Researcher: A glutamate on a target helix, surrounded by the binder's CDR1 and CDR2 loops, marks this site. The target is a MerR family transcriptional regulator from Actinomycetes, and the binder is a nanobody.

The target sequence is: MTERGEELGVYAISVVAQLVGTGQQNIRLYERKGLLTPDRTAGGTRQYSNADLAVLQRIGELLEEGLNLAGVAKVLELEAVNARLQGELSRLRSRRT

The starting design is: QVQLQESGGGLVQPGGSLRLSCAASGFTFSTPYMYWVRQAPEKGLEWVSTIKSKNGSTYYKDSVKGRFTVSRDNAKNTLYLQMNSLKPEDAAQYYCARIGYSPRLFGYRGQGTQVTVSS

The predicted pose of the binder on its target:
């Protein structure tokens, strides 16, 4: 299934804000808090990837669950560690077969 | 495993209405944001609408604002798109979707349902 143009995942902040339903000022706040680090053009304009949109959606979901941004940051960190550990466990299990 | 199944498409005249449904399974439906996207022939996927999970806030592509309404029923694991005042440019394969960590933005979606608008 092909998502021409959207597979490359280069979005301006206004598009991202509309798509995930979050104000541009909040997206900039999340960047300042270290929750995402978008790329930049040579002229300094932010470019958001598909991975950045997934993070922005996850931030929104966690905020809706009642966490503050400090809690969101901790959950995102723990989810990343958990995913890495699960991957390592699967790799080790495949080797022992 | 995530499963999404769209239905409710069909042929309508300009100005007509359709209501699309999306049955979801294999995940906790009430947790993620849900999306409607569409694809016309020889075009890429186009975002149509977003509905947030808990507070239910909705967002729309400018060209469909006021004509389309997204809703969700978390008790029935179902996403809806009410489409009114349909125009020929709305003709497309419509998908319900969620965003996941993948190279494709809307990597979790169903097979879609076709909406055709002609007089």
């Amino acid at each position: 299934m092909t998502e021409r143009g959207e597979e490359l995942g280069v979005y301006a902040i206004s598009v991202v804000a509309q798509l995930v339903g979050t104000g541009q000022q909040n997206i900039r706040l999340y960047e300042r808090k270290g929750l995402l680090t978008p790329d930049r053009t040579a002229g300094g304009t932010r470019q958001y990837s598909n991975a950045d949109l997934a993070v922005l959606q996850r931030i929104g979901e966690l905020l809706e669950e009642g966490l503050n941004l400090a809690g969101v940051a901790k959950v995102l960190e723990l989810e990343a560690v958990n995913a890495r550990l699960q991957g390592e466990l699967s790799r080790l299990r495949s080797r022992r077969t | 495993q995530v499963q999404l199944q769209e239905s409710g498409g069909g042929l309508v005249q300009p100005g007509g209405s359709l209501r699309l449904s999306c049955a979801a399974s294999g995940f906790t439906f009430s947790t993620p944001y849900m999306y409607w996207v569409r694809q016309a022939p020889e075009k890429g996927l186009e975002w149509v609408s977003t509905i947030k999970s808990k507070n239910g806030s909705t967002y729309y592509k400018d060209s469909v604002k006021g004509r389309f309404t997204v809703s969700r029923d978390n008790a029935k694991n179902t996403l809806y798109l009410q489409m009114n005042s349909l125009k020929p440019e709305d003709a497309a394969q419509y998908y319900c979707a969620r965003i996941g960590y993948s190279p494709r933005l809307f990597g979790y979606r169903g097979q879609g349902t076709q909406v055709t608008v002609s007089s």

Modeller: That residue is the target's Glu64, numbering each chain sequentially rather than by an antibody scheme. Every structure and binding outcome here is computed, not measured.

Researcher: Tell me if phenylalanine in place of the binder's Tyr33 compromises binding.

Modeller: It doesn't; it greatly strengthens predicted binding. This CDR1 ring still lies against target Gly60, Glu61 and Glu64, keeping a backbone hydrogen bond to Glu61 but losing its Gln57 contact and its hydrogen bond to Glu64. Burying the hydroxyl may cost more than that bond repays. This becomes the working design, the base for the next substitution.

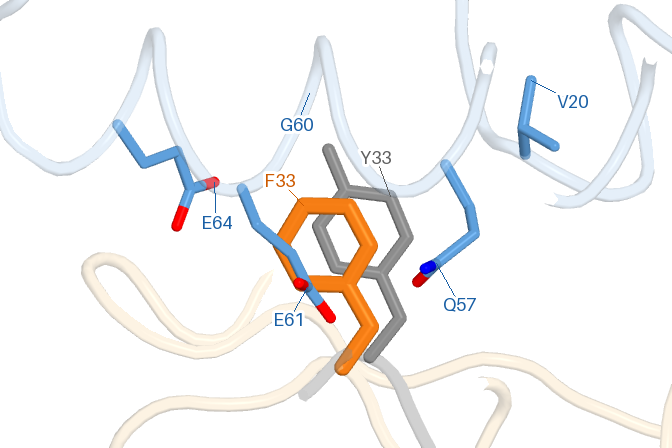
Phenylalanine (orange) in place of Tyr33 (gray), with target residues including Gly60, Glu61 and Glu64 in blue. Dashes in these pictures mark polar contacts in a single prediction; the text counts only contacts that most of the models share.

Researcher: Does serine in place of Asn55 retain, exceed or fall short of the working design's binding?

Modeller: It exceeds it in the predictions. In CDR2, asparagine only grazes target Glu64, whereas serine makes backbone and side-chain hydrogen bonds to it. A short hydroxyl donor probably suits the carboxylate's position. Ser55 joins Phe33 in the working design.

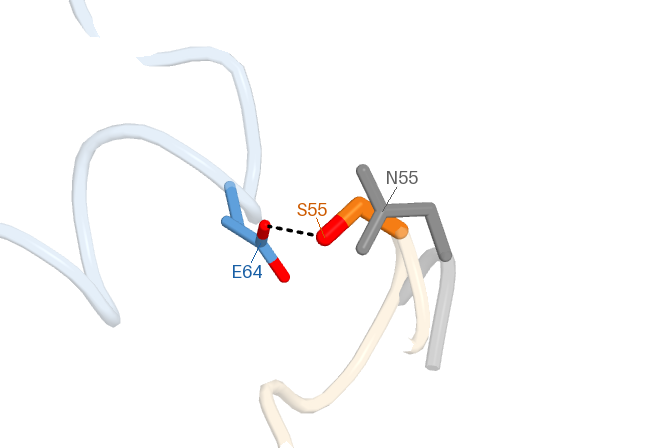
Serine in place of Asn55, with target Glu64.

Researcher: Is the variant with leucine in place of Phe33 predicted to be the better binder?

Modeller: No, predicted far worse. The ring covers target Gly60, Glu61 and Glu64, but the leucine variant cannot be placed reliably. A flat ring may fit over the glycine better than a branched chain.

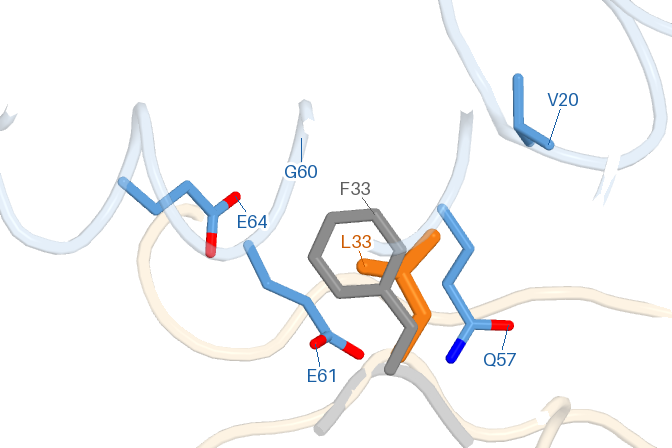
Leucine in place of Phe33, with target Gly60, Glu61 and Glu64.

Researcher: Would tryptophan in place of Gly100 be a gain or a loss?

Modeller: A large predicted loss. Either residue at this CDR3 position merely brushes target Ala54, so the contacts don't explain it.

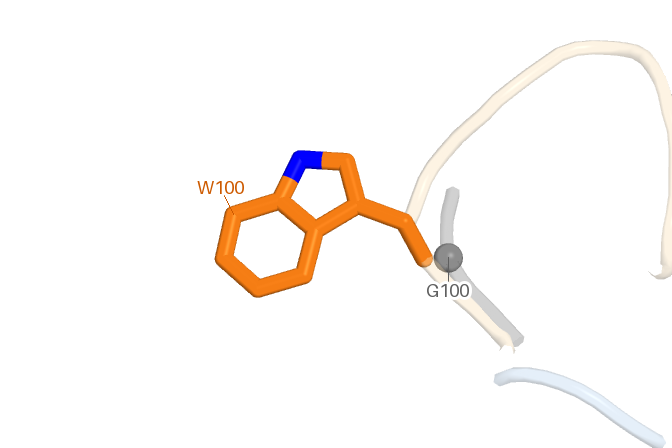
Tryptophan in place of Gly100, with no target residue close enough to draw.

Researcher: Tell me if tyrosine in place of Phe106 compromises binding.

Modeller: Yes, predicted binding is severely compromised. This CDR3 phenylalanine scarcely reaches target Leu19, and with tyrosine no dependable arrangement emerges. The polar hydroxyl might disturb the loop's own packing.

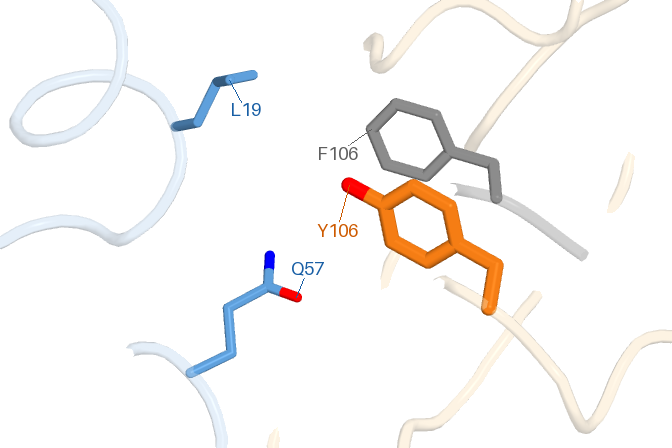
Tyrosine in place of Phe106, with target Leu19 and Gln57.

Researcher: Determine whether lysine in place of Ser53 retains, exceeds or falls short of the working design's binding.

Modeller: It falls far short, as modelled. Lysine keeps the backbone hydrogen bond to target Glu64 but loses serine's side-chain bond, and its CDR2 neighbour Ser55 loses a backbone bond there too. Close fit seems to matter more than opposite charge.

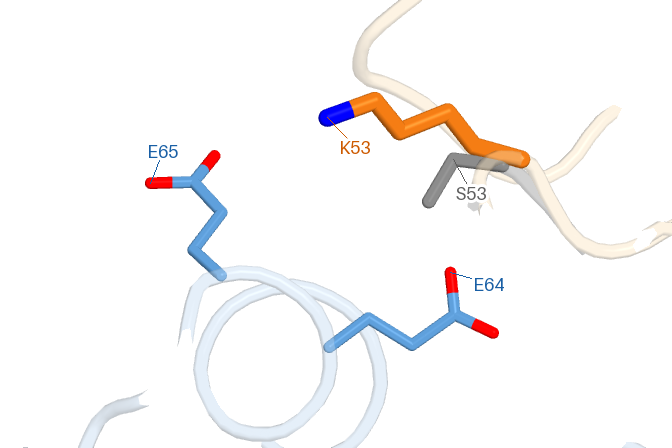
Lysine in place of Ser53, with target Glu64 and Glu65.

Researcher: Is lysine in place of Phe33 predicted to give a better binder?

Modeller: No, predicted much worse, with no trustworthy placement. Although target Glu61 and Glu64 are acidic, a flexible, charged chain apparently cannot replace the ring resting against them.

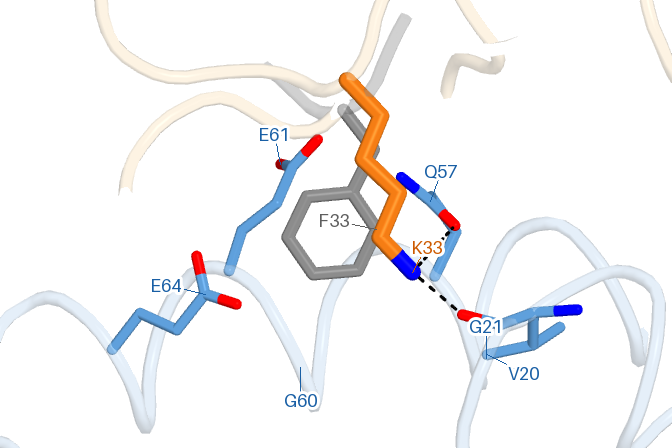
Lysine in place of Phe33, with target Gly60, Glu61 and Glu64.

Researcher: Would proline in place of Gly100 be a gain or a loss?

Modeller: A heavy loss in computed binding. Contact with target Ala54 stays marginal, while binder Leu105 comes off target Leu53. Together with tryptophan, this suggests CDR3 needs glycine's small size or backbone freedom.

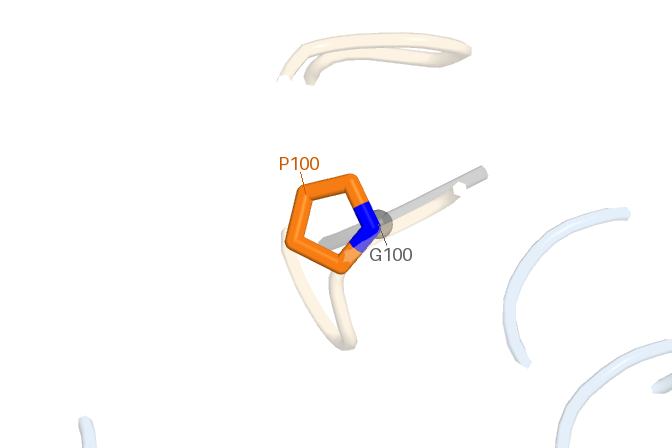
Proline in place of Gly100, with no target residue near enough to show.

Researcher: Tell me if valine in place of Ile99 compromises binding.

Modeller: Yes, predicted binding drops sharply. This CDR3 isoleucine meets target Ala54 and Gln57, but the shorter valine reaches only Gln57. The nanobody shifts, bringing its Thr31 against target Glu65 and its Tyr35 against Gln57. Isoleucine's extra carbon may help seat the binder.

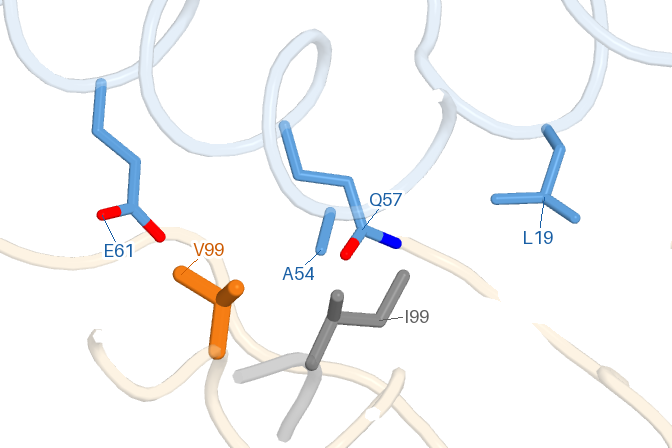
Valine in place of Ile99, with target Ala54 and Gln57.

Researcher: With phenylalanine in place of Tyr59, is binding retained, raised or lowered?

Modeller: Retained, by prediction. Either ring in CDR2 rests on target Gly21, so the hydroxyl looks dispensable. The working design keeps tyrosine.

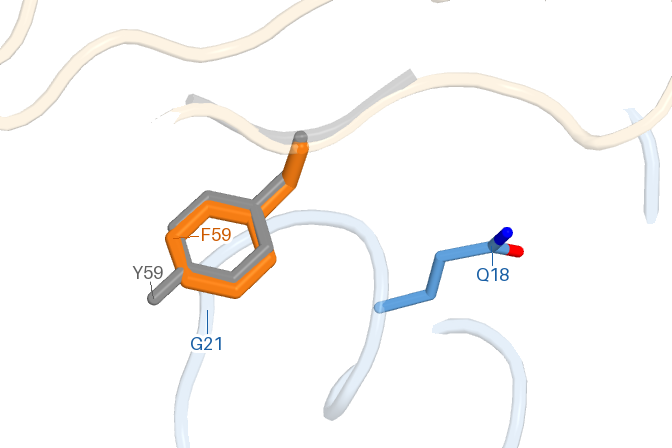
Phenylalanine in place of Tyr59, with target Gln18 and Gly21.

Researcher: Is the variant with asparagine in place of Tyr59 predicted to bind better?

Modeller: No, predicted comparable. Asparagine only skims target Gln18 and Gly21, so even the ring's contact with Gly21 appears to add little. Tyr59 stays.

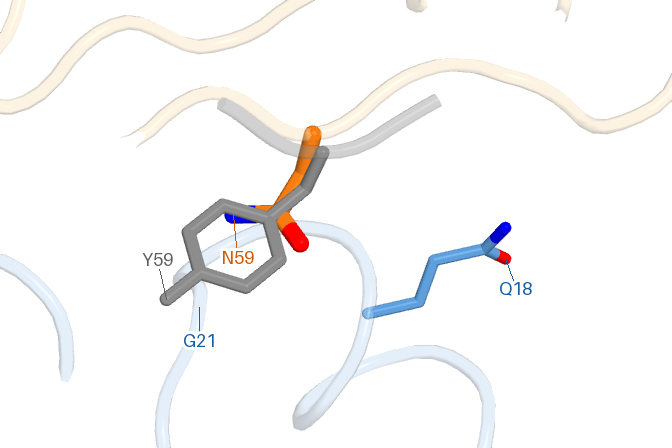
Asparagine in place of Tyr59, with target Gln18 and Gly21.

Researcher: Would methionine in place of Phe33 be a gain or a loss?

Modeller: A large predicted loss. On the target, methionine keeps the Gly60 contact and the backbone bond to Glu61, but leans on Val20 and Gln57 instead of Glu61 and Glu64. New contacts from binder Tyr35, Tyr59 and Ile99 don't compensate. With leucine and lysine, this points to a need for an aromatic ring.

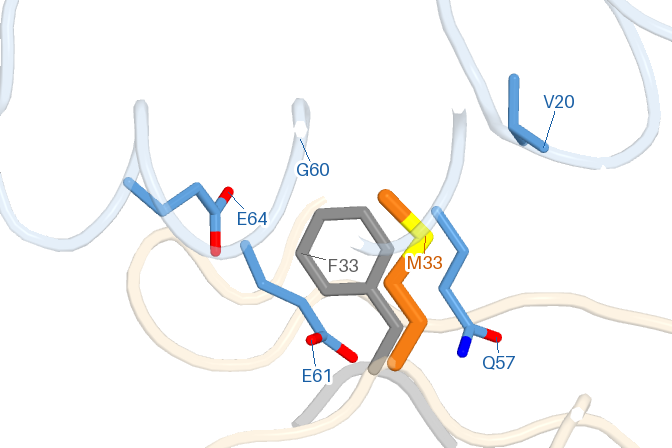
Methionine in place of Phe33, with target Val20, Gln57 and Gly60.

Researcher: Tell me if valine in place of Tyr101 compromises binding.

Modeller: No, predicted binding is intact. This CDR3 tyrosine lies against target Arg58, while valine makes no lasting contact, so that interaction seems optional. The working design is unchanged.

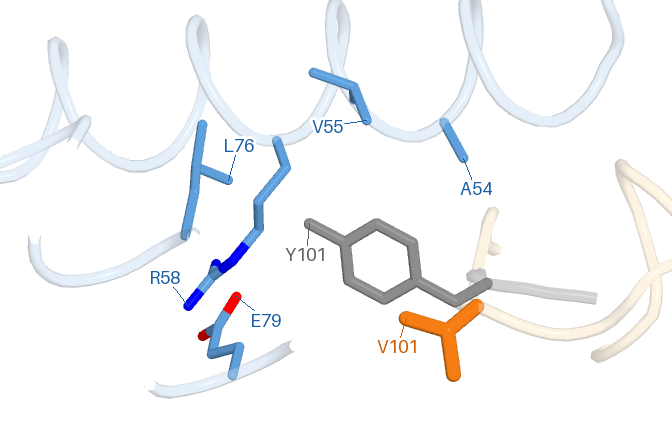
Valine in place of Tyr101, with target Ala54 and Arg58.

Researcher: Does tryptophan in place of Tyr59 match, exceed or fall short of the working design?

Modeller: It falls far short in predicted binding. Tyrosine touches only target Gly21, whereas tryptophan spreads from Gln18 through Gly21 and hydrogen-bonds to the Gln18 backbone. Binder Phe33 and Leu105 also gain contacts. However, binder Tyr35 loses its hydrogen bond to target Gln57, Lys52 its packing against Gly21, and Ser53 its backbone bond to Glu64. The bulkier ring probably displaces more valuable interactions.

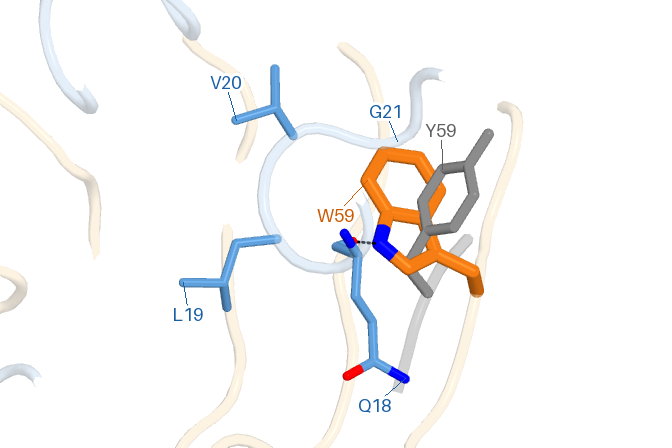
Tryptophan in place of Tyr59, with target Gln18, Leu19, Val20 and Gly21.

Researcher: Is valine in place of Leu105 predicted to make a better binder?

Modeller: No, predicted worse. At this CDR3 position, valine keeps leucine's target partners, Asn50 and Leu53, and adds Glu6, while binder Tyr59 gains a hydrogen bond to the target's Gly21 backbone. Those contacts don't account for the decline.

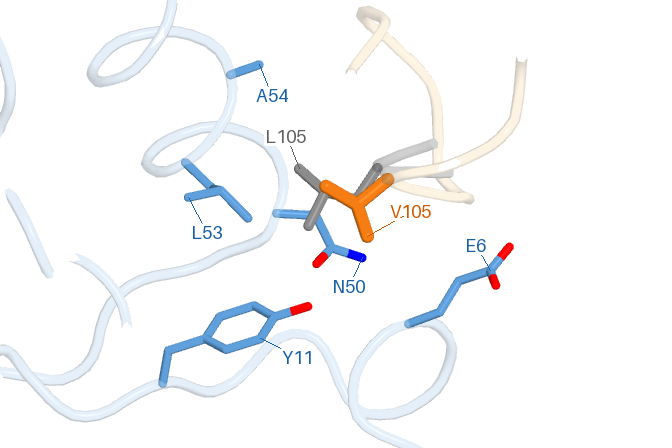
Valine in place of Leu105, with target Glu6, Asn50 and Leu53.

Researcher: Would tyrosine in place of Leu105 be a gain or a loss?

Modeller: A large computed loss. Tyrosine also meets target Glu6, Asn50 and Leu53, but binder Tyr35 loses its hydrogen bond to target Gln57. Since smaller and larger replacements both suffer, leucine's size and shape probably suit this spot.

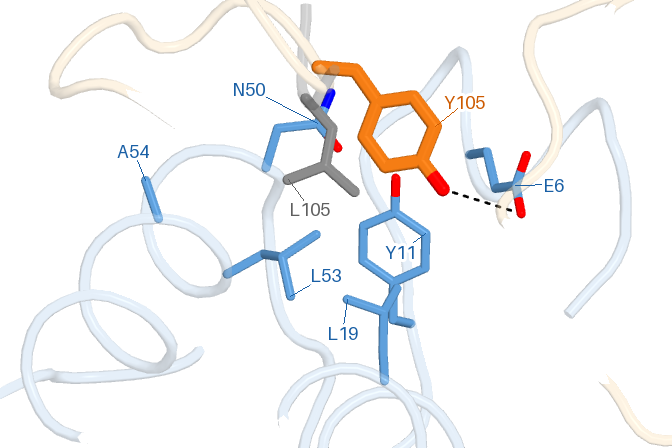
Tyrosine in place of Leu105, with target Glu6, Asn50 and Leu53.

Researcher: Which design is best overall?

Modeller: The one with phenylalanine in place of Tyr33 and serine in place of Asn55. It is predicted to bind far better than the start, with a confidently modelled interface.

Its sequence is: QVQLQESGGGLVQPGGSLRLSCAASGFTFSTPFMYWVRQAPEKGLEWVSTIKSKSGSTYYKDSVKGRFTVSRDNAKNTLYLQMNSLKPEDAAQYYCARIGYSPRLFGYRGQGTQVTVSS

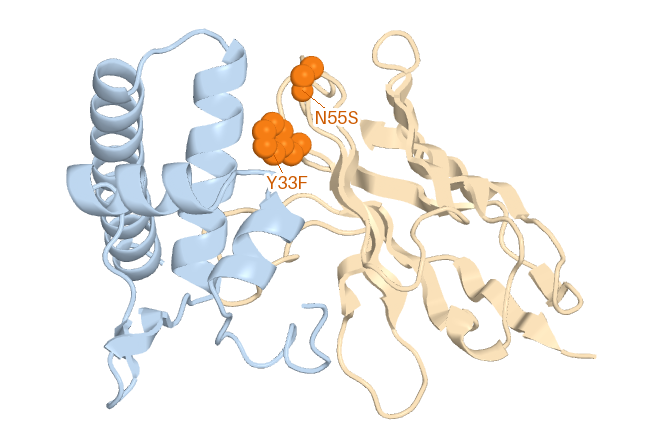
The final complex, with the target pale blue, the binder pale orange, and its Phe33 and Ser55 side chains as orange spheres.

Researcher: What does this target want from a binder?

Modeller: The predictions favor an aromatic ring without a hydroxyl at binder position 33, over target Gly60, Glu61 and Glu64, and small serines at 53 and 55 to hydrogen-bond with Glu64. In CDR3 they favor Ile99 against target Ala54 and Gln57, and Leu105 against target Asn50 and Leu53. They also favor keeping Gly100 and Phe106, although these hardly reach the target.

Binder positions 59 and 101 tolerate the smaller residues tried. The predictions argue against tryptophan at 59, lysine at 33 or 53 despite the acidic surface, and extra contacts gained at the expense of existing hydrogen bonds to target Gln57.